# Mutating a minibinder against an inhibitor I9 domain

The target was an inhibitor I9 domain-containing protein from Aspergillus subgenus Circumdati, and its sequence here may cover just one domain.

Target: MPVIVYVADREMFRDDDSIFHEILASHGIQKGDYEVELYATFPMLIFDELSDDVISELETIEVVQIERVD

Starting design: MSEELRERILVLGNLRVLEISLEEYARRTGEPERARRIFELFKEAWRDPKRAEELFAEAYRLASEAKDPEFLRRIVLDAISDFRRLRRLFQ

In silico complex, binder last:
Amino acid sequence: MPVIVYVADREMFRDDDSIFHEILASHGIQKGDYEVELYATFPMLIFDELSDDVISELETIEVVQIERVD
Amino acid sequence: MSEELRERILVLGNLRVLEISLEEYARRTGEPERARRIFELFKEAWRDPKRAEELFAEAYRLASEAKDPEFLRRIVLDAISDFRRLRRLFQ
Repeated sequence: MPVIVYVADREMFRDDDSIFHEILASHGIQKGDYEVELYATFPMLIFDELSDDVISELETIEVVQIERVD
Repeated sequence: MSEELRERILVLGNLRVLEISLEEYARRTGEPERARRIFELFKEAWRDPKRAEELFAEAYRLASEAKDPEFLRRIVLDAISDFRRLRRLFQ
């Protein structure tokens, strides 16, 4: 089930040391493990799958919103 | 993932990033109806791309009349750019 992650703060996504990337890295998720769509508005990430644990941690970040595709 | 599903995700994502931005505008300014009208214009542009340019002109006009026109114009122009890029990508 694909998982869509919206990062409504470009700097949060661009900063490789941000809490966003720290959470992904702590779960072994690297650049290249997901697709990035760089809208002019703000980035959207597409994961083929993402565990509930990672989703829960990312959702603690105010500018992050996550949707499952069924 | 199939190409058809991916294209659907890209279109829905385009509308969702716009919606999130318009919700922020509405929260900051107290103009939720203006934000809603703009969102409906972009939804209609995806339904009927032949009318996209007239719908975009209306969205820009609504943004120009807003309490914070500089902020809302930026949202509208970014959404137009994203729409046009996706349309070219799918052709």

All structures and binding outcomes below were computed, and none was measured.

The 91-residue binder met the target mainly through helices 1 and 4. Along helix 1, its Ile9, Val17 and Ile20 lay against largely nonpolar patches, Arg6 and Arg16 paired with glutamates, and Leu10 and Asn14 made backbone hydrogen bonds with the target's Tyr39. From helix 4, Asp78 and Asp82 met the target loop around Ala40, and Arg85 paired with the target's Glu37.

Each mutant was made from the best design so far and compared with it. Mutated residues always belong to the binder.

## Arg16 to Ile

Arg16 lay against the target's Tyr6, hydrogen-bonded to Gln65 and formed a salt bridge with Glu67. With Ile there, the interface was predicted to bind far worse. Ile kept only the Tyr6 contact, and the binder's Ile20 lost touch with that ring. A short hydrocarbon cannot serve polar partners, which probably explains the drop.

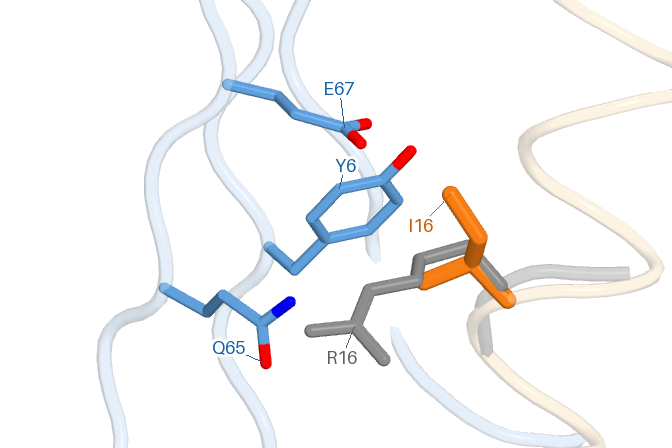
Arg16 to Ile beside the target's Tyr6, Gln65 and Glu67, with the old side chain gray, the new one orange and target residues blue. The close-ups each come from a single predicted structure, whose polar contacts are dashed; the text goes by what most predictions agree on, which may be fewer bonds.

## Asp82 to Leu

Asp82 touched the target's Tyr39 and Ala40, hydrogen-bonding to the backbone of Ala40 and Thr41 and to the Thr41 side chain. According to the model, Leu likely diminished binding greatly. It touched just Tyr39, and the backbone bonds from the binder's Leu10 and Asn14 to that residue vanished too. Leu resembles Asp in shape but cannot accept hydrogen bonds, so the loop seemed to need a polar partner.

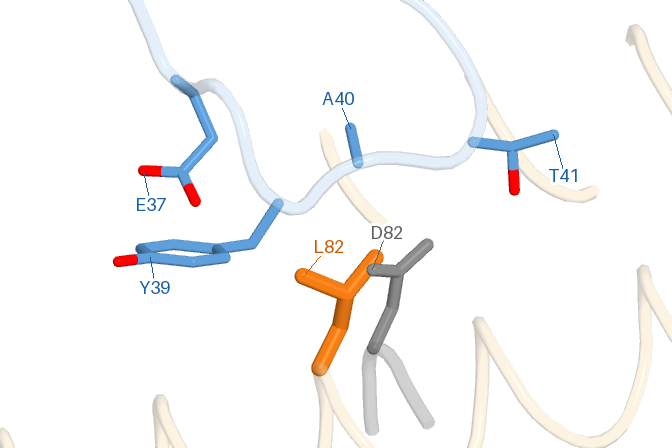
Asp82 to Leu, with the target's Glu37, Tyr39, Ala40 and Thr41.

## Ala79 to Asn

Ala79, on helix 4, only grazed the target's Thr41. Asn gave a likely better binder, which became the best design so far. It too hardly reached Thr41, and the binder's Asn14 stopped packing against Tyr39, so the contacts did not explain the gain.

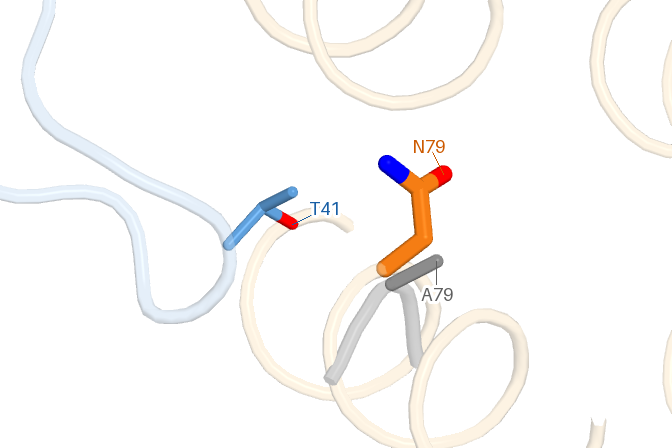
Ala79 to Asn, with the target's Thr41.

## Ser21 to Ala

Ser21, on helix 1, brushed the target's Thr41 and Phe42. With Ala, predicted affinity held about steady, and the mutation was not kept. Ala still skimmed Thr41, while the binder's Asn14 regained its packing on Tyr39. The serine hydroxyl apparently contributed little.

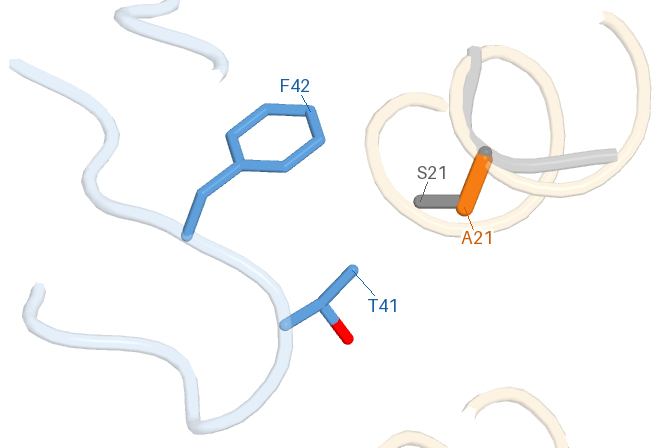
Ser21 to Ala, with the target's Thr41 and Phe42.

## Leu10 to Phe

Leu10 rested on the target's Glu37 and made a backbone hydrogen bond with Tyr39. The Phe mutant was predicted to bind much more weakly. Yet Phe preserved both interactions and also reached the target's Met44 and Ile46. The rigid ring may have crowded the site, though the contacts gave no clear reason. Touching more of a target need not mean fitting it better.

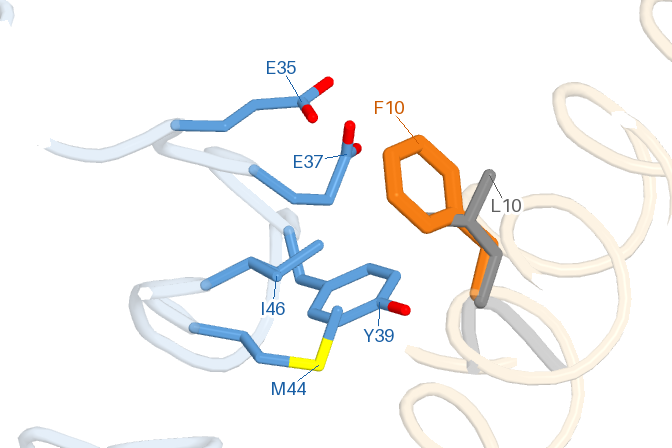
Leu10 to Phe, with the target's Glu35, Glu37, Tyr39, Met44 and Ile46.

## Asp78 to Glu

In the best design so far, Asp78 touched the target's Ala40 and formed a salt bridge with its Arg10. The model suggested that Glu enhanced binding, and it was carried forward alongside Asn79. Glu gave up the bridge but stayed on Ala40, packed against Thr41 and hydrogen-bonded to it. The binder's Ile9 also gained contact with Met44. An extra methylene probably brought the carboxylate within reach of Thr41.

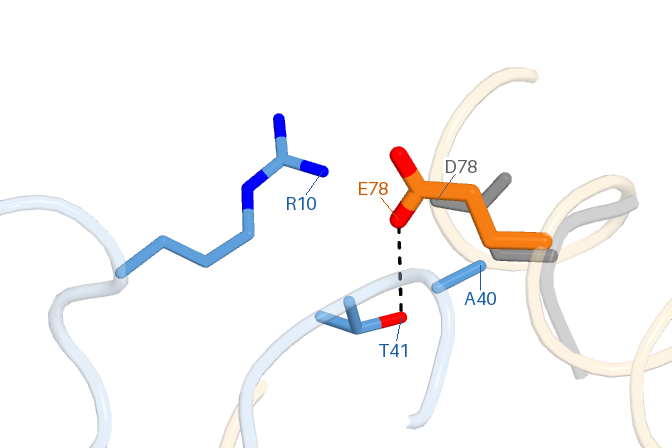
Asp78 to Glu, with the target's Arg10, Ala40 and Thr41.

## Glu78 to Leu

Glu78 now lay over the target's Ala40 and Thr41, hydrogen-bonded to the latter. Leu made a likely poorer binder than the best design so far. It covered the same residues without that bond, and added loop contacts from the binder's Asp82 did not compensate. Together, Asp, Glu and Leu suggested that this position benefited from both reach and a polar tip.

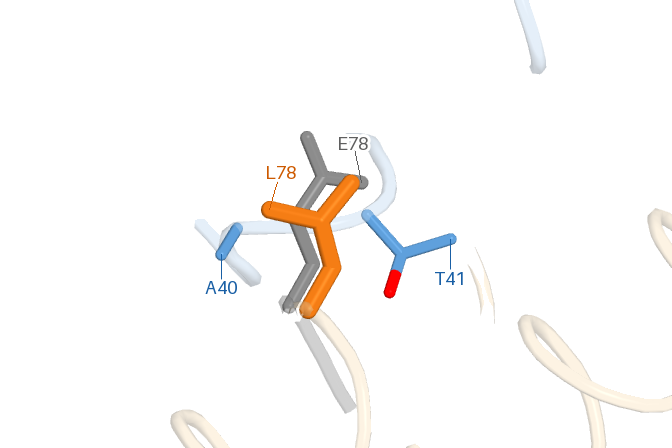
Glu78 to Leu, with the target's Ala40 and Thr41.

## Ile20 to Met

Ile20 nestled against the target's Tyr6, Phe42 and Gln65. With Met, computed affinity declined. Met touched the same residues, but hydrogen bonds disappeared between the binder's Arg16 and Gln65 and between its Glu78 and Thr41. The longer, more flexible chain perhaps seated the binder less precisely than branched Ile.

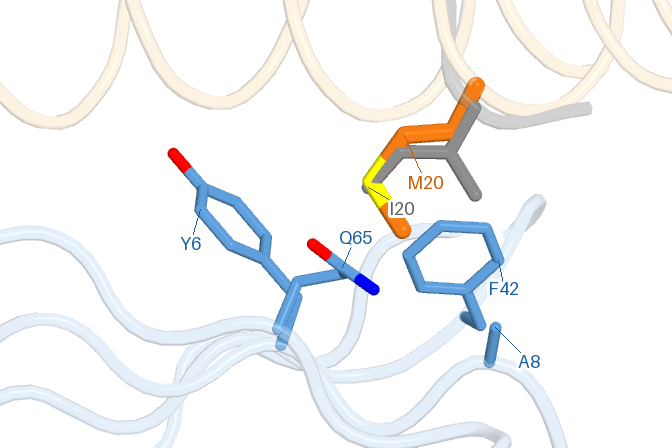
Ile20 to Met, with the target's Tyr6, Ala8, Phe42 and Gln65.

## Ile20 to Asn

The next mutant put a small amide in place of Ile20, against the target's Tyr6, Phe42 and Gln65. Its interface was modelled as binding far worse. Asn touched only Phe42, while the binder's Val17 lost Tyr6 and its Arg16 lost the Gln65 bond. Asn was probably too short and polar to cover the aromatic patch.

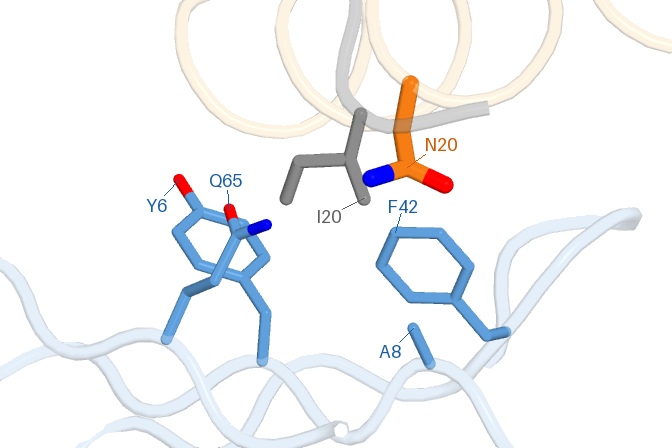
Ile20 to Asn, with the target's Tyr6, Ala8, Phe42 and Gln65.

## Arg16 to Pro

Arg16, still engaging the target's Tyr6, Gln65 and Glu67, was replaced with Pro. By the model's account, this likely weakened binding severely. The mutant could not be placed reliably on the target, so its contacts were unknown. Like Ile, Pro removed the charge, and its lack of a backbone NH may also have disrupted helix 1.

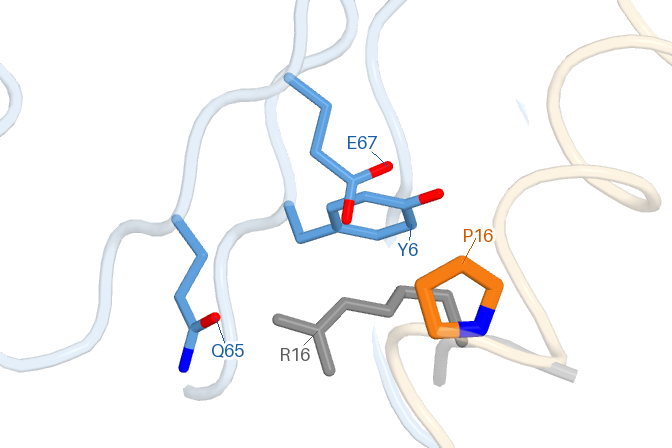
Arg16 to Pro laid onto the earlier design's pose, with the target's Tyr6, Gln65 and Glu67.

## Ile20 to Gln

Gln offered a longer amide where Ile20 met the target's Tyr6, Phe42 and Gln65. The result was a likely much poorer binder. Gln touched Phe42 and hydrogen-bonded to Gln65, but it left Tyr6, and the binder's Arg16 lost its own Gln65 bond. Both amides fared far worse while Met cost less, suggesting that nonpolar character mattered most here, then shape.

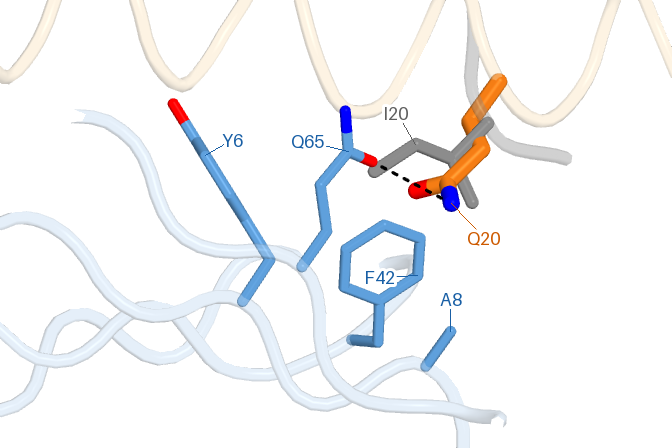
Ile20 to Gln, with the target's Tyr6, Ala8, Phe42 and Gln65.

## Ile9 to Val

Ile9 sat among the target's Ile4, Met44, Ile46 and Val69. With Val, predicted affinity fell. The shorter side chain retained Ile46 and Val69 but no longer reached Ile4 or Met44. Removing a single carbon probably left this hydrophobic patch underfilled.

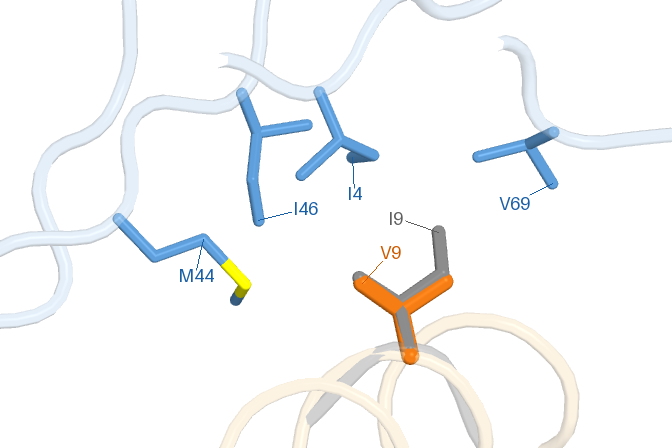
Ile9 to Val, with the target's Ile4, Met44, Ile46 and Val69.

## Arg85 to Gln

Arg85 formed a salt bridge with the target's Glu37. The Gln mutant was expected to bind far worse. Gln made no lasting contact with the target, and the binder's Ile9 lost Met44. Though polar, Gln presumably lacked the length and charge to hold the glutamate.

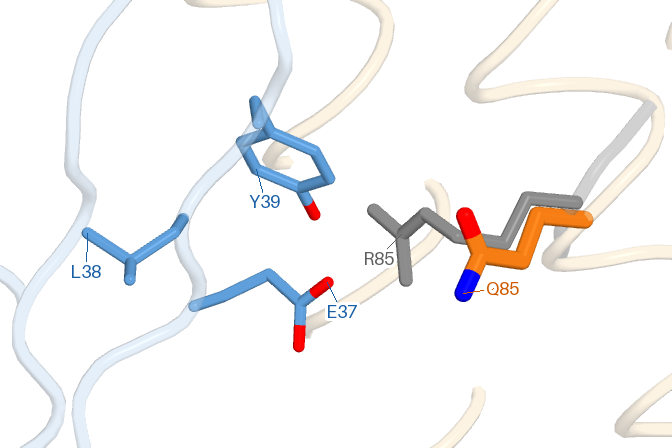
Arg85 to Gln, with the target's Glu37, Leu38 and Tyr39.

## Val17 to Thr

Val17 was surrounded by the target's Tyr6, Tyr39, Thr41 and Phe42. The model indicated that Thr likely reduced binding sharply. Thr kept the aromatic contacts and hydrogen-bonded to Thr41, while the binder's Glu78 traded its Thr41 bond for a salt bridge with the target's Arg10. Since Thr and Val are nearly the same shape, the likely cost was burying a hydroxyl among rings, perhaps compounded by displacing Glu78.

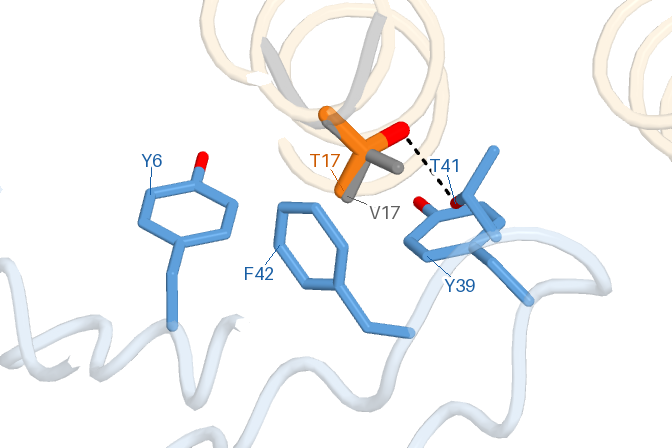
Val17 to Thr, with the target's Tyr6, Tyr39, Thr41 and Phe42.

## Leu86 to Arg

Leu86, on helix 4, made only glancing contact with the target's Tyr39. Arg produced a likely far poorer binder than the best design so far. It packed on Tyr39 and Glu37 and formed a salt bridge with the latter, while the binder's Ile9 lost Met44. The new contacts did not explain the decline. Possibly Arg competed with the binder's Arg85 for Glu37, or Leu had supported the binder's fold.

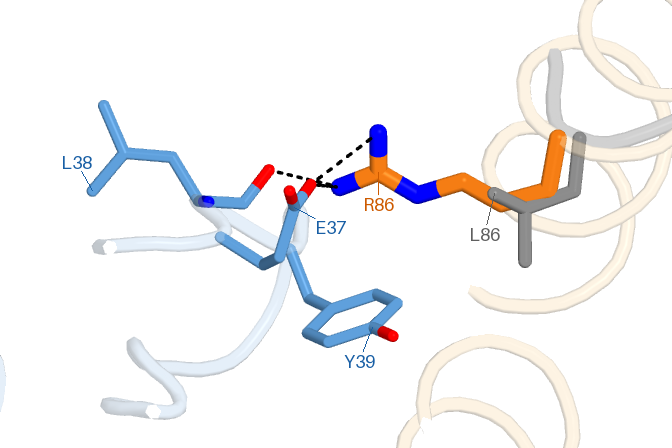
Leu86 to Arg, with the target's Glu37, Leu38 and Tyr39.

## Arg6 to Leu

Arg6, early in helix 1, paired with the target's Glu35. With Leu, computed affinity dropped steeply. Leu merely brushed the target's Ile46, and the binder's Ile9 again lost Met44. Such slight nonpolar contact was probably no substitute for the salt bridge.

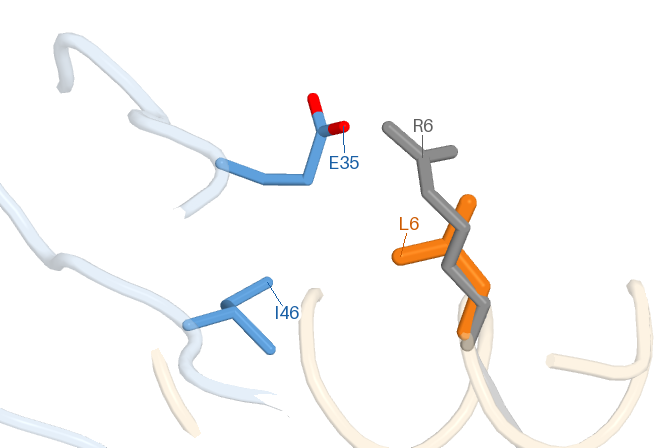
Arg6 to Leu, with the target's Glu35 and Ile46.

## The final design

The best design overall carried Ala79 to Asn and Asp78 to Glu. It was predicted to bind far better than the starting design, with a confidently modelled interface.

Final design: MSEELRERILVLGNLRVLEISLEEYARRTGEPERARRIFELFKEAWRDPKRAEELFAEAYRLASEAKDPEFLRRIVLENISDFRRLRRLFQ

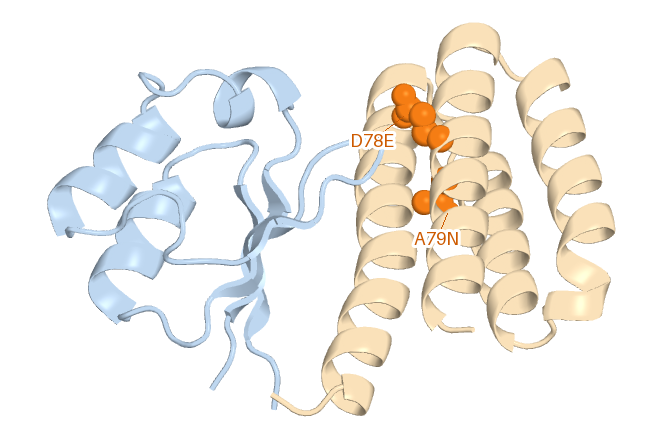
The final complex, with the target pale blue, the binder pale orange and the side chains at mutated positions 78 and 79 as orange spheres.

## What this target wants from a binder

The predictions favored a closely fitted nonpolar strip on helix 1: Ile9 against the target's Ile4, Met44, Ile46 and Val69, Leu10 beside Glu37, and Val17 and Ile20 on the aromatic patch around Tyr6 and Phe42. They also favored arginines at binder positions 6, 16 and 85, facing the target's Glu35, Glu67 and Glu37 respectively. At the target's Ala40–Thr41 loop, they preferred the hydrogen-bonding carboxylates of Glu78 and Asp82, with Asn79 helping for unclear reasons.

They argued against removing those charges, putting polar groups at positions 17 or 20, shortening Ile9, enlarging Leu10 to Phe, swapping Ile20 for Met, or adding Arg at position 86. A new contact alone was no guarantee of better predicted binding.